Designing a nanobody against a phage integrase SAM-like domain

The target is the N-terminal SAM-like domain-containing protein of a phage integrase from Actinomycetes, possibly just one domain of it. The site is a mostly helical surface, bordered by loops, that mixes hydrophobic and charged side chains. Nothing here was made or assayed, so all structures and binding outcomes are computed predictions.

Target sequence: METILLAPSASLPVEDRLHLAIAAYLARYKDLSRKHAATDLRAFVSWCQERGLQPLQAQRPHIELYVRWMQEQARYKPSTVSRRLSVVIGFFRTCVIDGVLEHSPADYVRRPHVPPESPTLA

Starting nanobody: QVQLQESGGGLVQPGGSLRLSCIASGRFEPRYIMGWFRQVPGKERTFVSGIIWESDTTYYVNSVKGRFTISRDRAKNTVYLQMNSLKPEDTAVYYCAAFGPSSYNFYWGQGTQVTVSS

Structure prediction before any mutation:
Amino acid sequence: METILLAPSASLPVEDRLHLAIAAYLARYKDLSRKHAATDLRAFVSWCQERGLQPLQAQRPHIELYVRWMQEQARYKPSTVSRRLSVVIGFFRTCVIDGVLEHSPADYVRRPHVPPESPTLA
Amino acid sequence: QVQLQESGGGLVQPGGSLRLSCIASGRFEPRYIMGWFRQVPGKERTFVSGIIWESDTTYYVNSVKGRFTISRDRAKNTVYLQMNSLKPEDTAVYYCAAFGPSSYNFYWGQGTQVTVSS
């Protein structure tokens, strides 16, 4: 019998482990929030896959590269970068809570500055 | 899209057993992850157990490990949760869920109440 809290098991396919971790994370959201979190998490997973990186093997420098990519290549607004980073951080924290990972690679990732919104004019 | 219908909930004394069933109909994909979640009023839905339909690989949270068993019957498109040694903290509405790993969408049943009390 295989469980989420198994010690790292060589018999558990990497993709199954990832999909279970994603399902466990997203299940904590409701309705529209789940759709938004799913979109944000899928963006990270796709970014990893395009670069041959297994998402559950990501290290802190990879997550910092994802942040820079969102800023410089994708040209996302600072608030979008911050939101998507928060989803990645939450995902890895859940992986630790659920025993998928021993440590979060997102610990100590520097958060990008998000300028305050301009005051409403007139 | 897949439709899910749970059954098998009820009132049971501590130490008792219940078996939940979830029949899947409609557009079912073998790559779905099927599972059970539970929710206490005022709290978030939490994972209990899951099964990868295609591989029959199963997963449990620590609090139910050794007491609950998830299984599936391919012929009936049904997922079961055998719940043994029930405790008052297992009291919740139990939801069957299907998760599409390509779409990141969840499909939920309507839930079945499980109550464990003296």

Numbering runs sequentially along each chain and follows no antibody scheme. Swaps are always in the nanobody. Each trial was built on and compared with the working design, meaning the best so far.

1. Tyr104→Ile, in CDR3, had a strongly negative predicted effect. The tyrosine had rested against the target's Ile22, Leu26, Ala38, Leu41 and Arg42, whereas the isoleucine variant had no reliable pose. A short, branched side chain probably could not span that patch as a ring did.

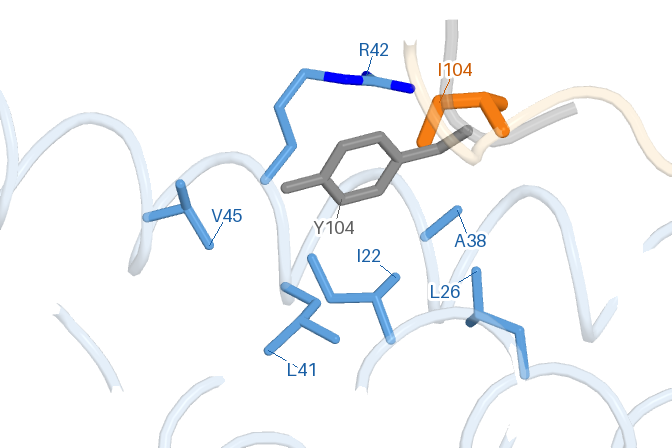
Tyr104→Ile near the target's Ile22, Leu26 and Arg42, with the old side chain gray, the new one orange and target residues blue. Dashes in these pictures mark polar contacts in a single prediction; the text follows the consensus of the predictions, so the two can differ.

2. Thr57→Ser/Tyr104→Trp made binding more likely, by the model, and became the working design. Trp104 kept the tyrosine's partners and also reached the target's Val45, while Ser57 in CDR2 gave up contact with target Leu12. Framework Glu44 gained a salt bridge to target Arg28. A broader ring plausibly suited the largely hydrophobic patch, though neither swap was tried alone.

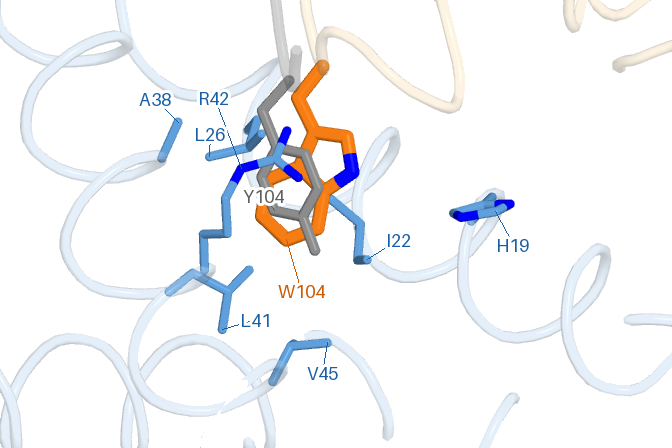
Tyr104→Trp among the target's Ile22, Leu26, Leu41, Arg42 and Val45.

3. Phe99→Leu/Phe106→Met left the nanobody far less likely to bind, by the model. Both sit in CDR3. Leu99 still met the target's His19 and Ala23, but Met106 retained only Ala23 and Arg34, losing Leu26 and Ala27. The pose moved, and the nanobody's Pro101 and Ser102 lost their hold on target His19 and Arg42. Flat rings may cover the helix's small alanines better than flexible chains do.

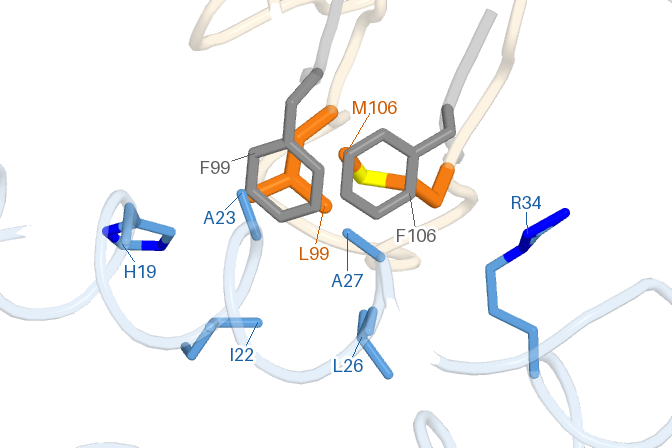
Phe99→Leu/Phe106→Met beside the target's His19, Ala23, Leu26 and Ala27.

4. For Pro101→Thr/Trp104→Leu, the predicted effect was large and negative. Thr101 stayed against target His19 without the proline's backbone hydrogen bond. Leu104 reached only Ile22 and Arg42 on the target, abandoning Leu26, Ala38, Leu41 and Val45. Given the first trial, the lost ring was the likelier cause.

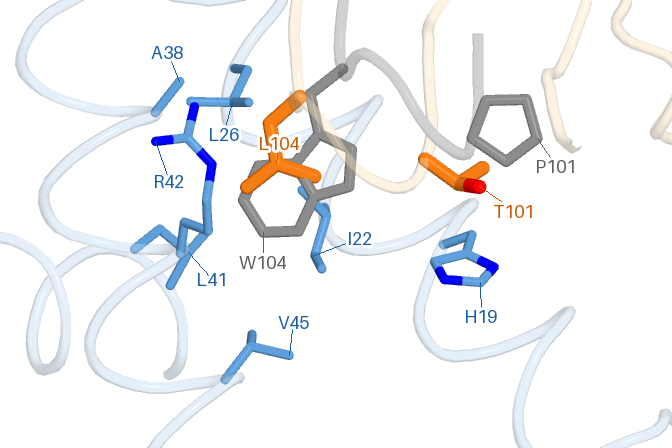
Pro101→Thr/Trp104→Leu with the target's His19, Ile22, Leu41 and Arg42.

5. With Phe99→Leu/Ser103→Tyr, the model found binding much less likely. Ser103 had only grazed target Arg42; the tyrosine hydrogen-bonded to Glu15 and lay against Leu18, His19 and Ile22, while Leu99 added Leu20. However, the nanobody shifted, and its Ile33, Pro101 and Ser102 lost contacts with target Leu20, His19 and Arg42, respectively. The new interactions apparently did not make up for the old arrangement.

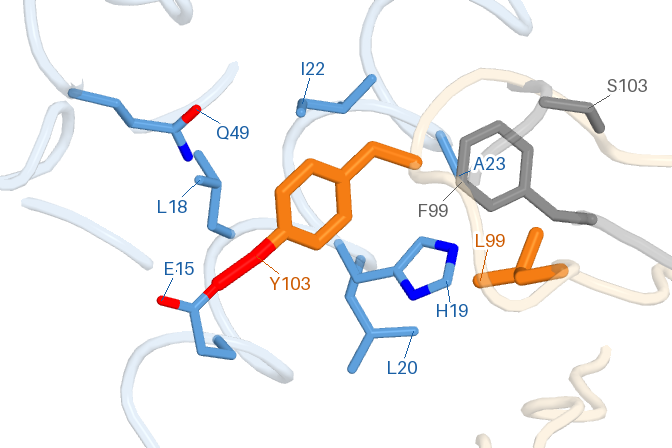
Phe99→Leu/Ser103→Tyr near the target's Glu15, Leu18, His19 and Ile22.

6. Tyr59→Phe/Phe99→Val also had a sharply negative predicted effect. In CDR2, Phe59 preserved the tyrosine's contacts with target Leu12 and Leu20. Val99 still touched Ala23 but traded packing on His19 for a backbone hydrogen bond, and the pose changed. Shrinking residue 99 was the more obvious suspect, although the missing hydroxyl at 59 could have contributed.

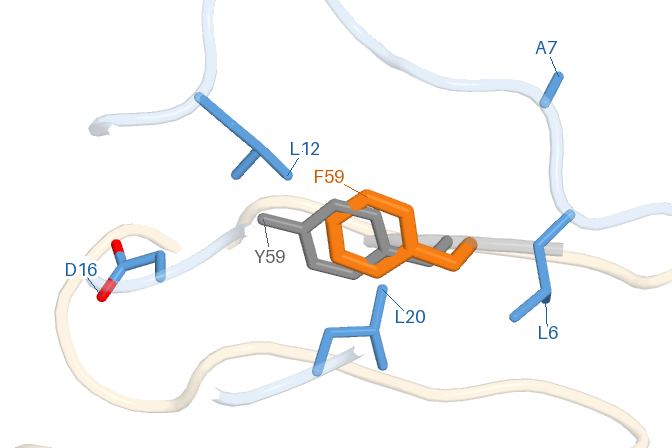
Tyr59→Phe beside the target's Leu12 and Leu20.

7. Tyr59→Trp/Pro101→Gly was less likely to bind, by the model. Trp59 added target Val100 to Leu12 and Leu20, but Gly101 made no lasting contact where proline had both packed and hydrogen-bonded against His19. Glycine removes a side chain and can loosen a loop, which may have outweighed the extra contact.

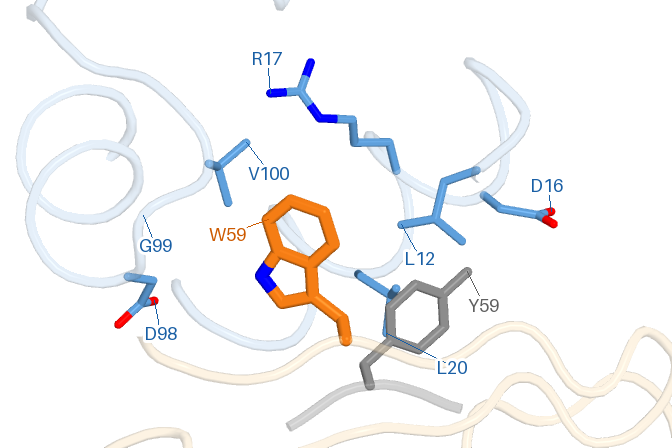
Tyr59→Trp among the target's Leu12, Leu20 and Val100.

8. Phe99→Trp, on its own, made binding far less likely in the model. The larger ring kept target His19 and Ala23 and added Ile22, while the nanobody's Trp104 lost Val45. Those modest changes did not explain so large a drop. Crowding between CDR3 and the helix was one possibility.

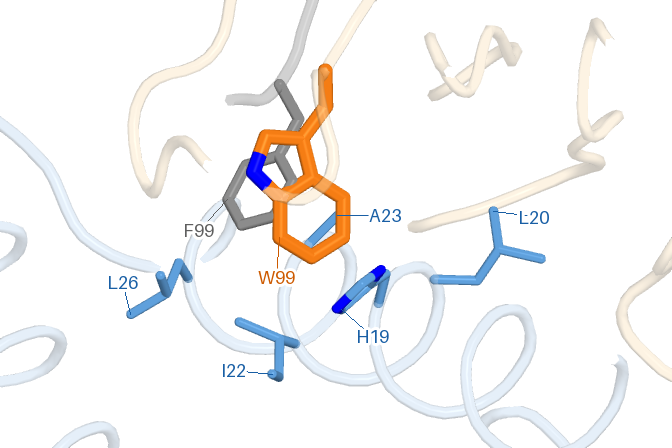
Phe99→Trp against the target's His19, Ile22 and Ala23.

9. The predicted effect of Tyr59→Thr/Ser102→Ala was negative. Thr59 held target Leu20 but no longer reached Leu12, and Ala102 merely brushed Arg42, to which Ser102 had made a backbone hydrogen bond. Alanine has the same backbone groups, so that loss may have reflected a small loop adjustment. A new hydrogen bond from the nanobody's Ser55 to target Asp16 evidently did not compensate.

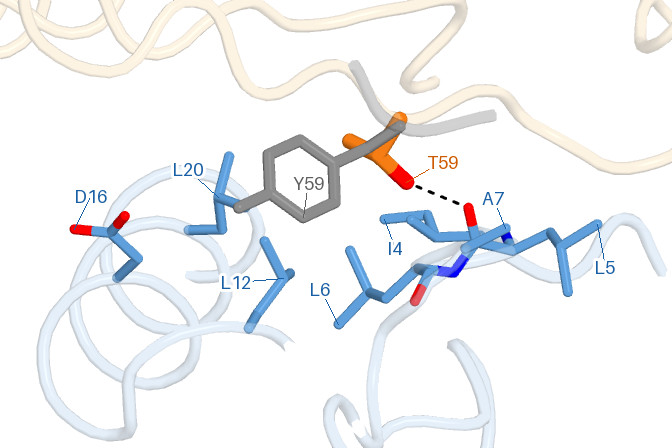
Tyr59→Thr near the target's Leu12, Asp16 and Leu20.

10. Tyr59→Gln/Pro101→Thr had a positive predicted effect, and both swaps were carried forward. Gln59 left target Leu12 and Leu20 to hydrogen-bond with the backbone of Asp98 and Gly99 and lie against Val100. Thr101 packed on His19 without the proline's backbone bond. The nanobody's Ser55 and Ser57 both gained hydrogen bonds to target Asp16, though Trp104 lost Val45. Better polar pairing along CDR2 may have helped. Thr101's presence here also supported blaming Leu104 in trial 4.

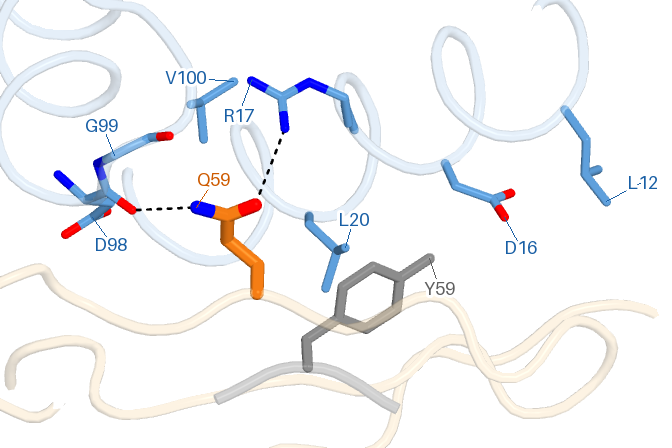
Tyr59→Gln near the target's Leu20, Asp98, Gly99 and Val100.

11. Ser57→Asn/Thr101→Ile left predicted binding essentially unchanged and was not kept. Asn57 maintained the hydrogen bond to target Asp16 and touched Leu12, while Ile101 lay against His19 as threonine had. Each replacement seemed able to do its predecessor's job.

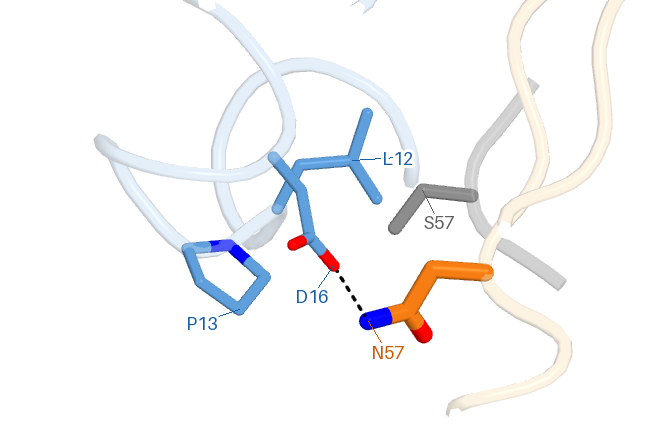
Ser57→Asn beside the target's Leu12, Pro13 and Asp16.

12. Gln59→His was neutral in the model, so glutamine stayed. Histidine rested on target Leu20 in place of the hydrogen bonds to Asp98 and Gly99. Elsewhere, the nanobody's Thr101 gained a backbone bond to His19 and Trp104 recovered Val45. The glutamine's hydrogen bonds therefore looked replaceable.

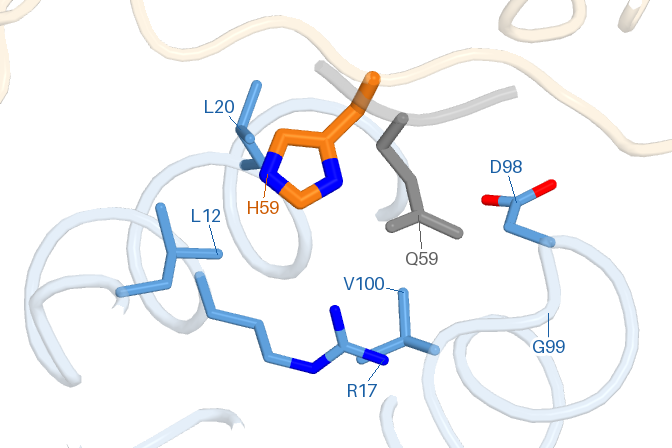
Gln59→His near the target's Leu20, Asp98 and Gly99.

13. Arg31→Lys/Ile52→Ala made no appreciable predicted difference and was set aside. In CDR1, Lys31 lost the arginine's salt bridge to target Asp16 and only skimmed Glu15. In CDR2, Ala52 kept Asp16 but lost Leu20. The nanobody's Thr101 again gained a backbone bond to His19, so either the losses were offset or those contacts mattered little.

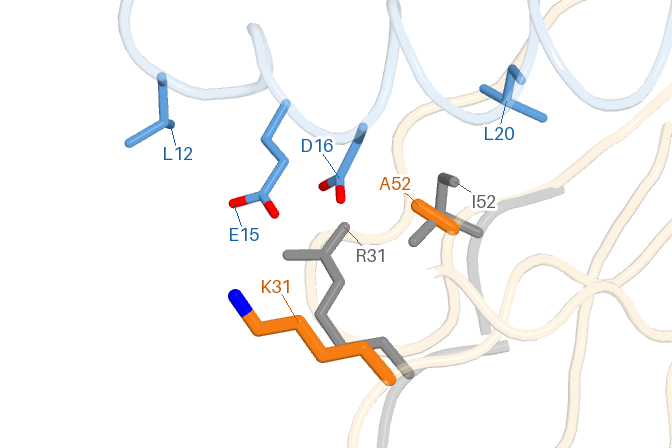
Arg31→Lys/Ile52→Ala near the target's Glu15, Asp16 and Leu20.

14. Thr58→Ile raised the likelihood of binding, by the model, and joined the working design. This CDR2 residue hardly met the target, brushing Leu20 as threonine and Leu12 as isoleucine. The gain belonged to this swap alone, but the contacts did not account for it.

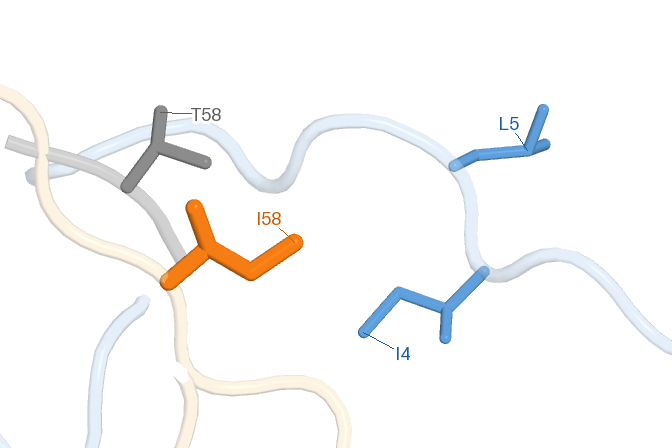
Thr58→Ile with the target's Ile4 and Leu5.

15. Trp104→Val had a negative predicted effect. Valine lost target Ile22, Leu26, Leu41 and Arg42, keeping Ala38 and picking up packing and a backbone hydrogen bond with Arg34. The nanobody repositioned, breaking the salt bridge from its Glu44 to target Arg28. Like isoleucine and leucine, valine seemed too small to anchor this patch.

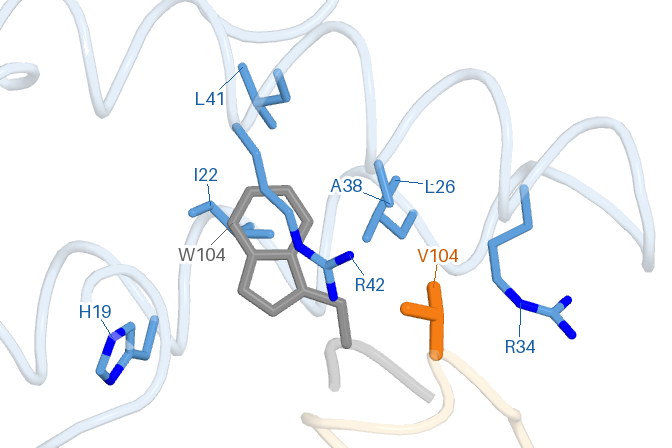
Trp104→Val among the target's Leu26, Arg34, Ala38 and Arg42.

16. With Ile52→Leu/Phe99→Leu, the nanobody was less likely to bind, by the model. Leu52 kept target Asp16 but lost Leu20. Phe99 had by then been covering Ile22, Ala23 and Leu26, and leucine reached only Ala23. Since trial 13 had tolerated the same loss at 52, position 99 was the more probable cause.

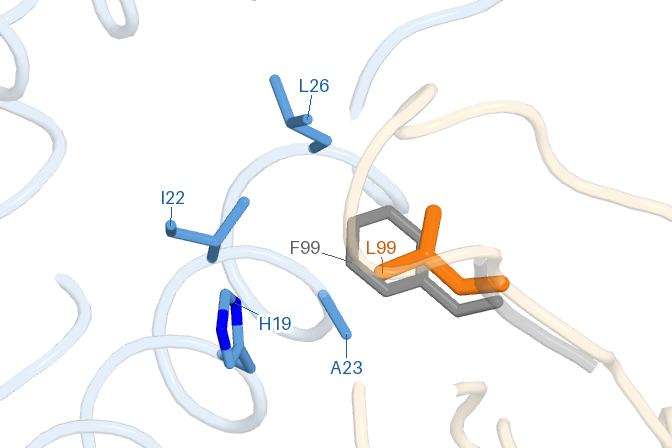
Phe99→Leu beside the target's Ile22, Ala23 and Leu26.

17. For Ile52→Lys/Gln59→Tyr, the predicted effect was negative. Lys52 lost target Leu20 and formed a salt bridge to Asp16, while the nanobody's Arg31 lost its own, suggesting competition for one carboxylate. Gln59 had been resting on Leu20 in this working design; tyrosine kept that, added Val100 and hydrogen-bonded to the backbone of Asp98 and Gly99. Those bonds again looked insufficient to decide the outcome.

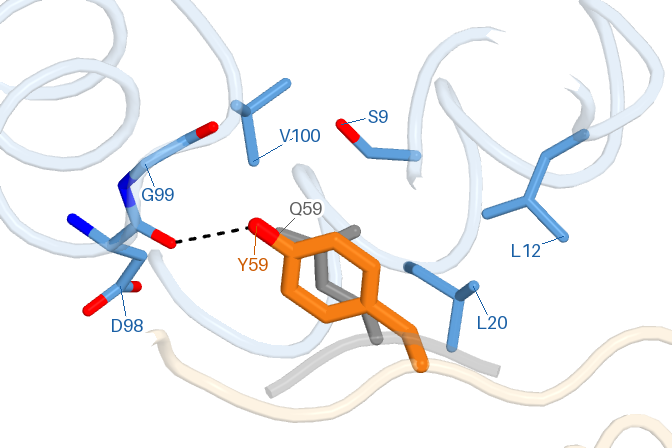
Gln59→Tyr near the target's Leu20, Asp98, Gly99 and Val100.

The best design came from trial 14 and carried Thr57→Ser/Thr58→Ile/Tyr59→Gln/Pro101→Thr/Tyr104→Trp. By the model, it was far more likely to bind than the starting nanobody, and its interface was predicted with confidence.

Final nanobody: QVQLQESGGGLVQPGGSLRLSCIASGRFEPRYIMGWFRQVPGKERTFVSGIIWESDSIQYVNSVKGRFTISRDRAKNTVYLQMNSLKPEDTAVYYCAAFGTSSWNFYWGQGTQVTVSS

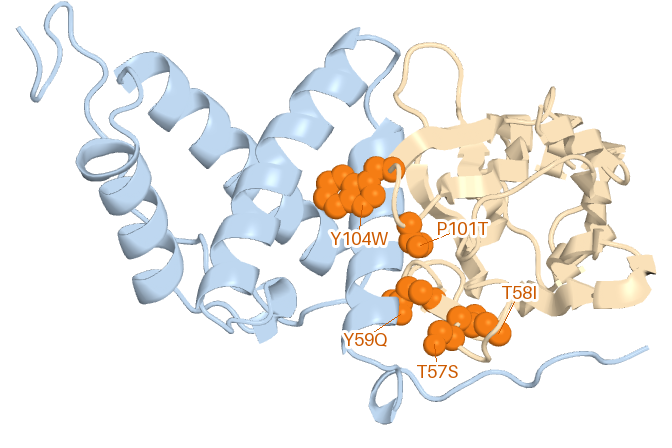
The final complex, with the target pale blue, the nanobody pale orange and side chains that differ from the start as orange spheres.

For this target, the predictions favor an aromatic CDR3 laid across the helices. Nanobody position 104 wants a large ring, with tryptophan in the best design, over target Ile22, Leu26, Ala38, Leu41 and Arg42. Phenylalanine is favored at 99, over Ile22, Ala23 and Leu26, and is worth keeping at 106, over Ala23, Leu26, Ala27 and Arg34, although 106 was only changed in a pair. Threonine or isoleucine suits 101, against target His19, and the best design retains serines at 102 and 103.

Around that core, the predictions favor small polar residues at nanobody positions 55 and 57 facing target Asp16, isoleucine at 58, and glutamine or histidine at 59. The best design also pairs its Arg31 with target Asp16, apparently dispensably, and its Glu44 with target Arg28. Avoid aliphatic residues at 104 and tryptophan at 99. On the weaker evidence of paired swaps, also avoid leucine or valine at 99, glycine at 101, tyrosine at 103 and lysine at 52.